Editing an antibody Fv against a bacterial ArsR-type helix-turn-helix protein

The starting design was an antibody Fv lying across a helical patch and the neighboring strands and loop of a bacterial HTH ArsR-type domain-containing protein. Nothing was measured at the bench: all structures and outcomes here were computed.

Target sequence: MPELDPIIHAPNRLRICAMLATSAELDFRLLKAQLDVSDSVLSKQLKALEDANYIEAKKRSYNGRPRTWVSLTDLGQLAFNNHVAALKSIINND

Starting Fv: VH: EVQLAESGGGLVQPGGSLRLSCAASGFTFSDYIMHWVRQVTGNGLEWVSTITPEGETFYSDSVKGRFTVSRENAKNALFLQINGLRAGDTAVYYCARSDDYFDYPFALWGRGTLVTVSS VL: DIQMTQSPSSLSASLGDRVTITCRASQTVHSIFNWYQQKPGKAPKLLIYGAIFRQIGVPSRFSGSGSGTDFTLTISSLQPEDFATYYCQQLDDSNKYTFGQGTRLEIK

Computed backbone of the complex, before any changes:
Amino acid sequence: MPELDPIIHAPNRLRICAMLATSAELDFRLLKAQLDVSDSVLSKQLKALEDANYIEAKKRSYNGRPRTWVSLTDLGQLAFNNHVAALKSIINND
Amino acid sequence: EVQLAESGGGLVQPGGSLRLSCAASGFTFSDYIMHWVRQVTGNGLEWVSTITPEGETFYSDSVKGRFTVSRENAKNALFLQINGLRAGDTAVYYCARSDDYFDYPFALWGRGTLVTVSS
Amino acid sequence: DIQMTQSPSSLSASLGDRVTITCRASQTVHSIFNWYQQKPGKAPKLLIYGAIFRQIGVPSRFSGSGSGTDFTLTISSLQPEDFATYYCQQLDDSNKYTFGQGTRLEIK
């Protein structure tokens, strides 16, 4: 039975993982705008996910503008899928 | 009022040249990434070119080598030099400005200027 | 280069209908994906950026979804002012923008 992931289950980190699972990769500025948080709050949430090896960040240049882009790692995608399964089990009283 | 106004379109023979202009007003032009997009009457949109505030340029493959995008930040003006014109270049040409915050989407557009390459 | 194919090319719908327009990319699009509305004789207008975020001033009946290769624009309850042509757009890793061919939405 999959168990809840305590790193992913935090409200903002759950939202980050959900967005990244849907969009594959997102600009830091888009993540910040969607979460409606400060740079420092977002950076702290991303650091927690990065320390778990669930995300990676890299610079991507579009229109001559280097920006930080964030994506799930294979481990992060697996952990998120397992966390979703655990949530579904709880909701369904399994 | 924040707006863009294109000019310089007209009728031109194949192989000819035109210089399109885009006048910007109501915002700090020198801060923005600017774009050219064209549209054949009754058909879809085609991206043509992008220029950054620092002067870096990007072109679609269909126009690379024939078109040159430039800007004069002191005059709030964007330009497109279009050379070696062909029938397929007949279109309405729009200038567009990137979004204030995200830089990627085209948030502000002019009304367009028509270029017609005679048969 | 990434090619963008919209479906359908045109459709007719009645006021109040739920309308869905799709856009398929030839390769994965990593998140720079936008939707525009264009009315005859007018310049395009930005509706959705980042695949899912509404531009300021765009009514809540417009929504975007999708990732990877498949993207959808939905109008939940069609209004008279929504009859227009809709275009998807992406920016790729080579700094090239591509628009879809457009979807013309007409009154039934």

Numbering runs sequentially along each chain. On the helical side, heavy-chain Phe102 and light-chain Tyr49 and Phe53 gathered around target Leu30. Heavy-chain Asp103 formed salt bridges with target Arg29 and Arg67, while both chains surrounded the target's Tyr62 to Arg65 stretch. Each round was compared with the template, meaning the best design so far.

Round 1 changed heavy-chain Phe102 to Met, heavy-chain Tyr104 to Trp and light-chain Asn95 to Gln, and was disfavored by the calculation. No reliable pose emerged. Phe102 had rested against target Arg29, Leu30 and Ala33, Tyr104 had grazed Asp27 and Trp69, and Asn95 had hydrogen-bonded to the Asn63 backbone. No single edit could be blamed.

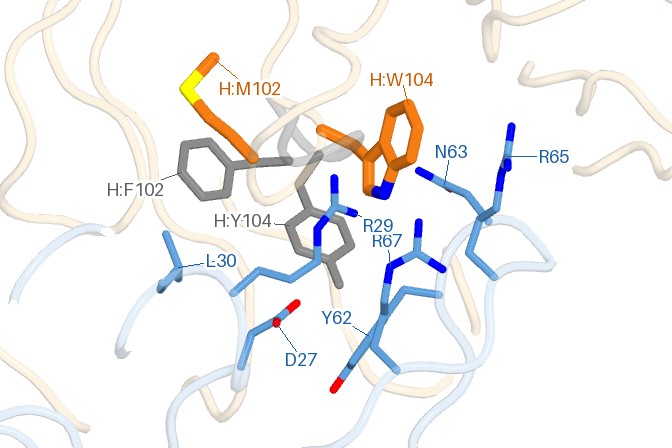
Heavy-chain Tyr104 to Trp and Phe102 to Met, overlaid on the template pose near target Asp27, Arg29 and Leu30, with old side chains gray, new ones orange and target residues blue. Throughout, dashed lines are the polar contacts of just the one model drawn; the discussion ignores those that don't recur across predictions.

In round 2, heavy-chain Phe102 to Leu left predicted binding about the same. Leucine kept contact with target Arg29 and Leu30 but not Ala33, and light-chain Tyr49 gained a hydrogen bond to target Gln34. An aromatic ring seemed unnecessary here. The template stayed.

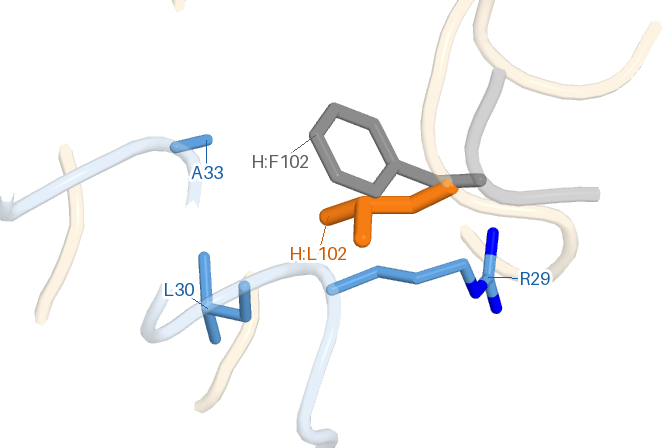
Heavy-chain Phe102 to Leu beside target Arg29, Leu30 and Ala33.

Round 3 tried light-chain Phe53 to Gln, which was predicted to impair binding severely. The ring had covered target Leu30 and Gln34, and without it the Fv could not be placed with confidence. A flexible polar amide was probably a poor cover for that leucine.

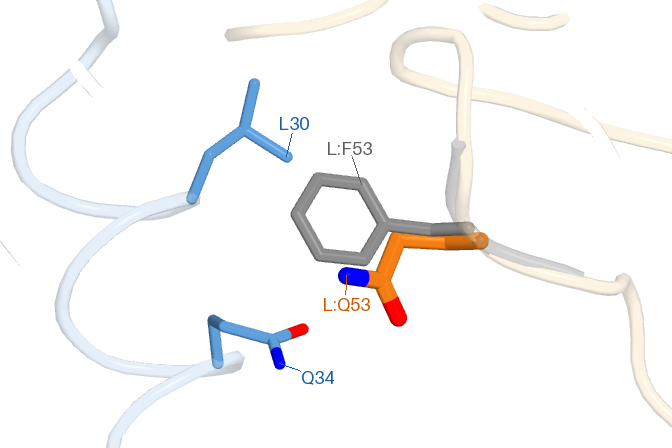
Light-chain Phe53 to Gln, overlaid on the template pose at target Leu30 and Gln34.

Round 4 combined heavy-chain Ile33 to Phe, heavy-chain Tyr101 to Phe and light-chain Phe53 to Arg, and the calculation strongly disfavored it. The pose became uncertain. Ile33 had sat against target Asn63 and Arg65, and Tyr101 against Arg29. Losing the Phe53 ring might have been enough, although the other edits were not tested alone.

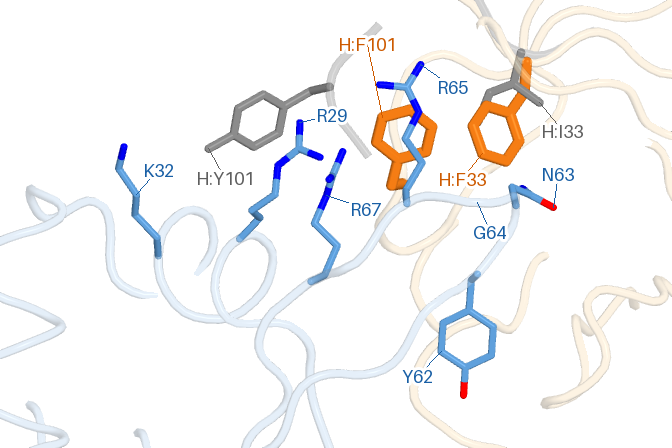
Heavy-chain Tyr101 to Phe and Ile33 to Phe, overlaid on the template pose near target Arg29, Asn63 and Arg65.

Heavy-chain Glu56 to Arg and light-chain Asp93 to Glu, in round 5, were predicted to improve binding. Glu56 had only brushed target Gly64, whereas arginine hydrogen-bonded to its backbone. Glu93 preserved the salt bridge to target Arg60, and its longer side chain leaned on Tyr62 instead of hydrogen-bonding to it. Both edits entered the template, with the credit undivided.

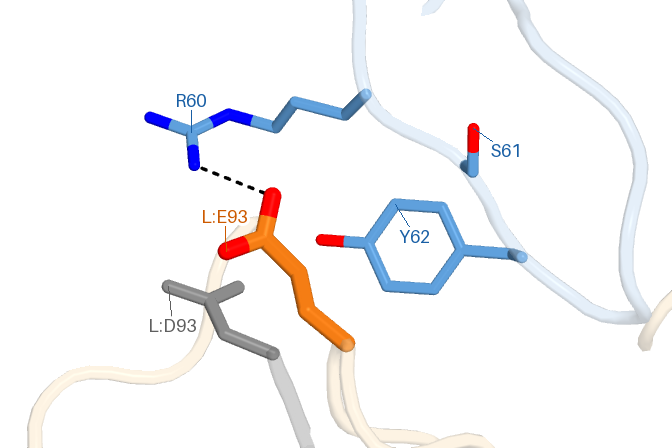
Light-chain Asp93 to Glu beside target Arg60 and Tyr62.

Round 6 brought heavy-chain Phe102 to Leu, light-chain Ser31 to Asn and light-chain Ile52 to Arg, a set favored by the calculation. Leu102 still touched target Arg29 and Leu30, and Asn31 retained serine's hydrogen bond to the Glu25 backbone. Ile52 had scarcely reached target Thr22 and Ser23, but the long, polar arginine hydrogen-bonded to both, a plausible source of the gain. Heavy-chain Tyr101 stopped packing against target Arg29. All three edits were carried forward.

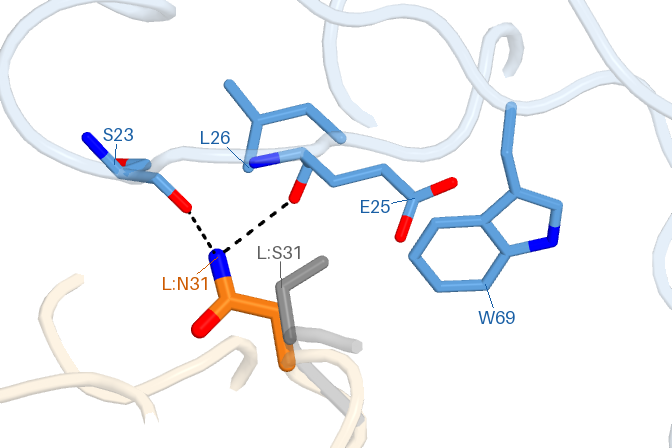
Light-chain Ser31 to Asn near target Ser23, Glu25 and Leu26.

In round 7, light-chain Phe53 to Asn and Asn95 to Leu were predicted to weaken binding greatly. No dependable pose remained. The ring, by then spanning target Leu26, Leu30 and Gln34, gave way to a small amide, and a leucine side chain could not reproduce Asn95's hydrogen bond to the target Asn63 backbone.

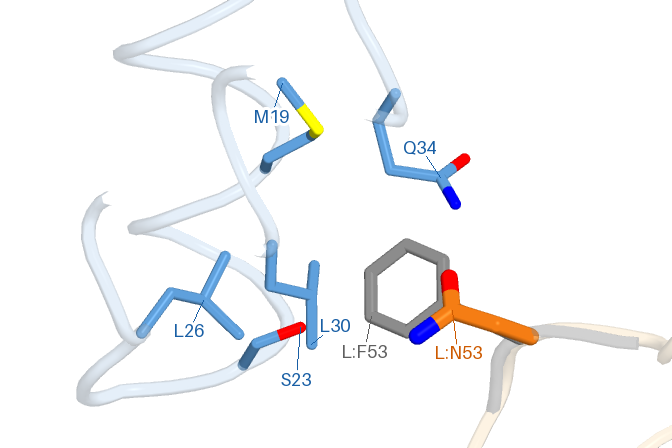
Light-chain Phe53 to Asn, overlaid on the template pose at target Leu26, Leu30 and Gln34.

Round 8 paired heavy-chain Asp103 to Tyr with light-chain Ile32 to Trp and was heavily disfavored by the calculation. The model found no convincing placement. Asp103 had been salt-bridged to target Arg29, Arg65 and Arg67, and Ile32 had nestled against Tyr62 and Trp69. Lost charge, added bulk or both could have been responsible.

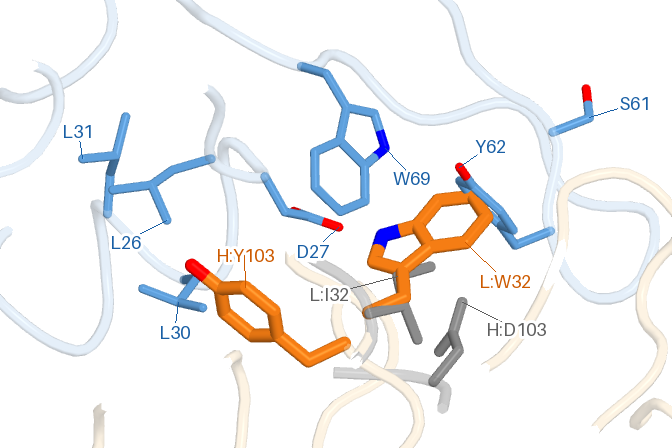
Heavy-chain Asp103 to Tyr and light-chain Ile32 to Trp, overlaid on the template pose near target Asp27, Tyr62 and Trp69.

For round 9, heavy-chain Arg56 to Gln, heavy-chain Asp103 to Gln and light-chain Asn31 to Leu were predicted to impair binding sharply. The pose was again unresolved. Neutral glutamine could not replace Asp103's salt bridges, and the other edits disturbed hydrogen-bond partners of the target Gly64 and Glu25 backbones. Together with round 8, this suggested that the negative charge mattered.

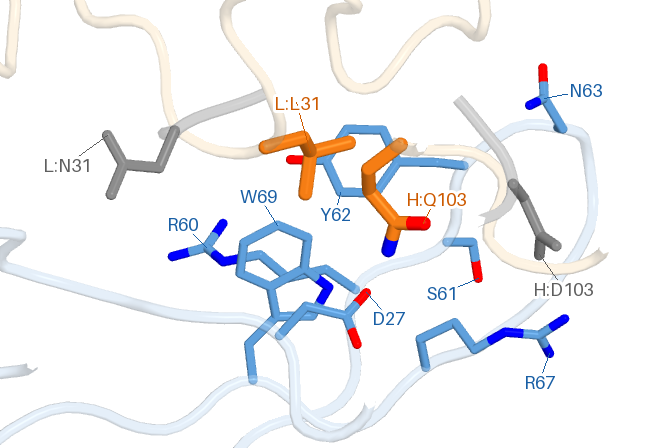
Heavy-chain Asp103 to Gln and light-chain Asn31 to Leu, overlaid on the template pose near target Asn63, Arg67 and Trp69.

Round 10 changed only heavy-chain Thr52 to Asn, and predicted binding improved. Threonine had just skimmed target Asn63, while the amide reached its backbone with a hydrogen bond. Heavy-chain Phe58 also gained contact with target Gly64, and light-chain Asn95 added a hydrogen bond to Asn63. The extra reach apparently helped the Fv close around this loop, and Asn52 joined the template.

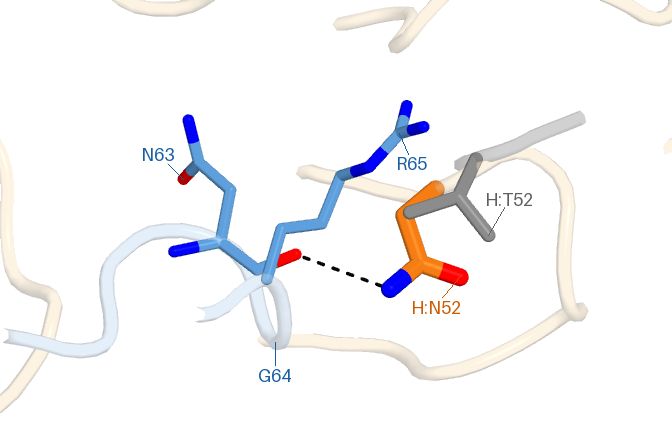
Heavy-chain Thr52 to Asn beside target Asn63, Gly64 and Arg65.

Light-chain Phe53 to Tyr and Tyr97 to Arg made up round 11, which the calculation disfavored. Tyr53 held target Leu30 and Gln34 but traded Leu26 for Met19, and Arg97 still hydrogen-bonded to Asn63. The contacts gained by Phe58 and Asn95 in round 10 disappeared, as did the hydrogen bond from light-chain Arg52 to target Ser23. The cost seemed to lie in these neighbors.

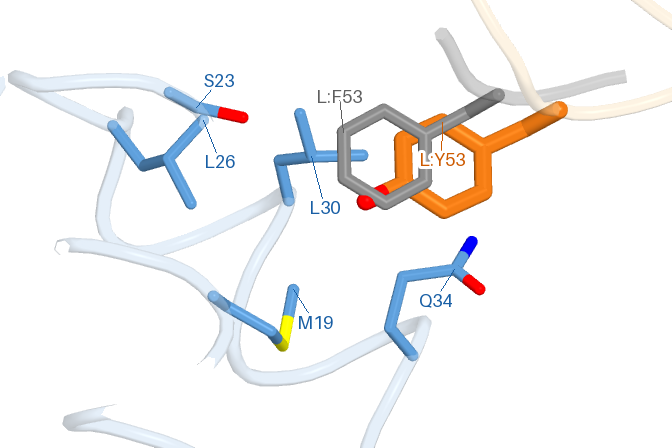
Light-chain Phe53 to Tyr among target Met19, Leu26, Leu30 and Gln34.

Round 12 tested heavy-chain Tyr101 to Asp, heavy-chain Pro105 to Val and light-chain Asn95 to Asp, with essentially no change in predicted binding. Asp95 lay against target Tyr62 and Asn63 and hydrogen-bonded to the Asn63 and Gly64 backbones. Asp101 touched target Ala33, but its backbone hydrogen bond to Arg29 was gone, as was heavy-chain Leu102's contact there. Position 105 had no lasting target contact either way. Gains and losses perhaps canceled, and the template stayed.

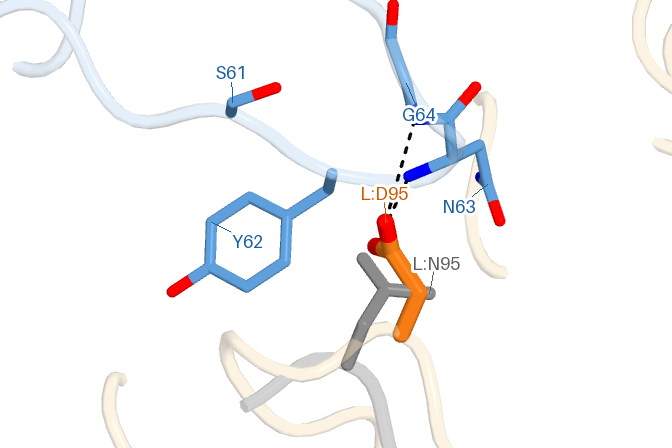
Light-chain Asn95 to Asp beside target Tyr62, Asn63 and Gly64.

In round 13, light-chain Tyr49 to Arg and Leu91 to Lys were strongly disfavored by the calculation. No trustworthy pose resulted. Tyr49, a framework residue, had covered target Leu30 and hydrogen-bonded to Gln34, while Leu91 had rested on Tyr62. Positive charges probably suited these nonpolar contacts poorly, especially on an arginine-rich surface.

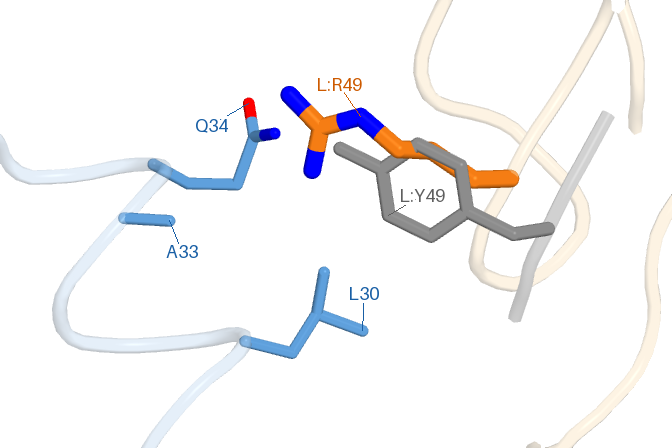
Light-chain Tyr49 to Arg near target Leu30, Ala33 and Gln34.

Round 14 made heavy-chain Ile33 to Leu, light-chain Phe53 to Gln and light-chain Leu91 to Lys, and predicted binding fell steeply. The placement was uncertain, with the former partners of target Asn63, Arg65, Leu30 and Tyr62 altered at once. Gln53 had already been damaging alone, so little could be learned about the other edits.

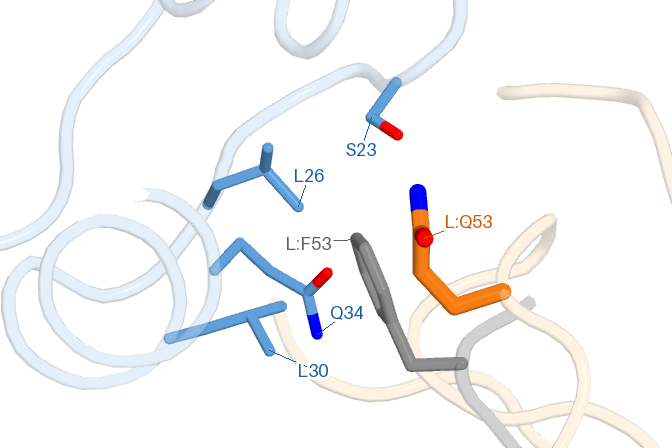
Light-chain Phe53 to Gln near target Leu26, Leu30 and Gln34.

Round 15 combined heavy-chain Asp99 to His, heavy-chain Tyr101 to Asp and light-chain Asn95 to Asp, and was favored by the calculation. Asp95 again met target Tyr62 and Asn63, hydrogen-bonding to the latter's backbone. Asp101 reached target Ala33 and this time kept its backbone hydrogen bond to Arg29. Unlike round 12, this design had His99 and retained Pro105. Neither steadily touched the target, so an effect on the shape of CDR-H3 was only a possibility. This became the template.

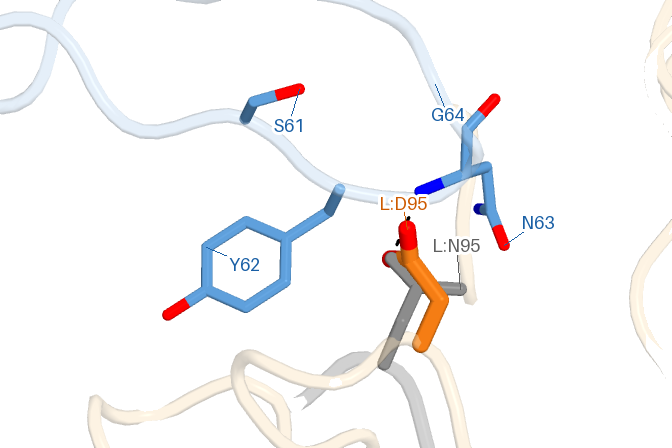
Light-chain Asn95 to Asp near target Ser61, Tyr62 and Asn63.

In round 16, heavy-chain Phe58 to Tyr and light-chain Arg52 to Ile were predicted to impair binding. Tyr58 exchanged packing against target Gly64 for a hydrogen bond to its backbone. Isoleucine gave up arginine's hydrogen bonds to target Thr22, Ser23 and the Met19 backbone, and heavy-chain Asp103 lost its backbone hydrogen bond to target Asn63. This fitted a useful role for Arg52 without isolating it.

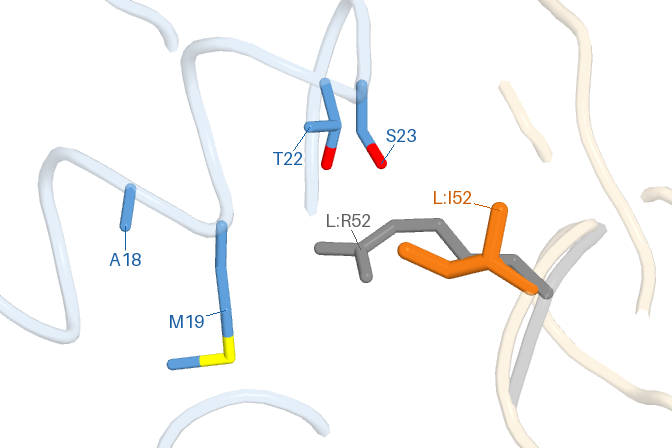
Light-chain Arg52 to Ile near target Met19, Thr22 and Ser23.

The best design was therefore that of round 15, predicted to bind far better than the start, with a moderately confident interface. It carried heavy-chain Asn52, Arg56, His99, Asp101 and Leu102, and light-chain Asn31, Arg52, Glu93 and Asp95.

Final Fv: VH: EVQLAESGGGLVQPGGSLRLSCAASGFTFSDYIMHWVRQVTGNGLEWVSTINPEGRTFYSDSVKGRFTVSRENAKNALFLQINGLRAGDTAVYYCARSHDDLDYPFALWGRGTLVTVSS VL: DIQMTQSPSSLSASLGDRVTITCRASQTVHNIFNWYQQKPGKAPKLLIYGARFRQIGVPSRFSGSGSGTDFTLTISSLQPEDFATYYCQQLDESDKYTFGQGTRLEIK

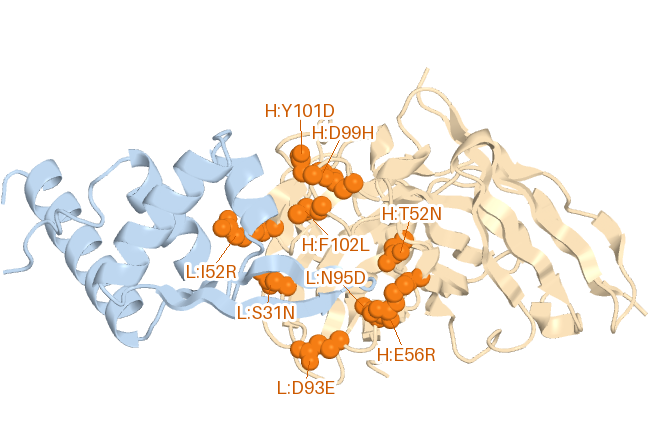
The final complex, with the target pale blue, the Fv pale orange and side chains that differ from the start as orange spheres.

Overall, the predictions favored nonpolar cover for target Leu30, from light-chain Phe53 and Tyr49 and either Leu or Phe at heavy-chain 102. They favored acids facing the target's arginines, notably heavy-chain Asp103 at Arg29, Arg65 and Arg67, and light-chain Glu93 at Arg60. Target Tyr62 was served by aliphatic light-chain Ile32 and Leu91. The target's loops suited hydrogen-bond partners: heavy-chain Asn52 and light-chain Asp95 and Tyr97 at Asn63, and light-chain Arg52 at Thr22 and Ser23. The clearest thing to avoid was swapping the light-chain Phe53 ring for a non-aromatic polar side chain. Neutralizing heavy-chain Asp103, enlarging light-chain Ile32 and putting positive charge at light-chain 49 or 91 were also disfavored, though only in combination with other edits.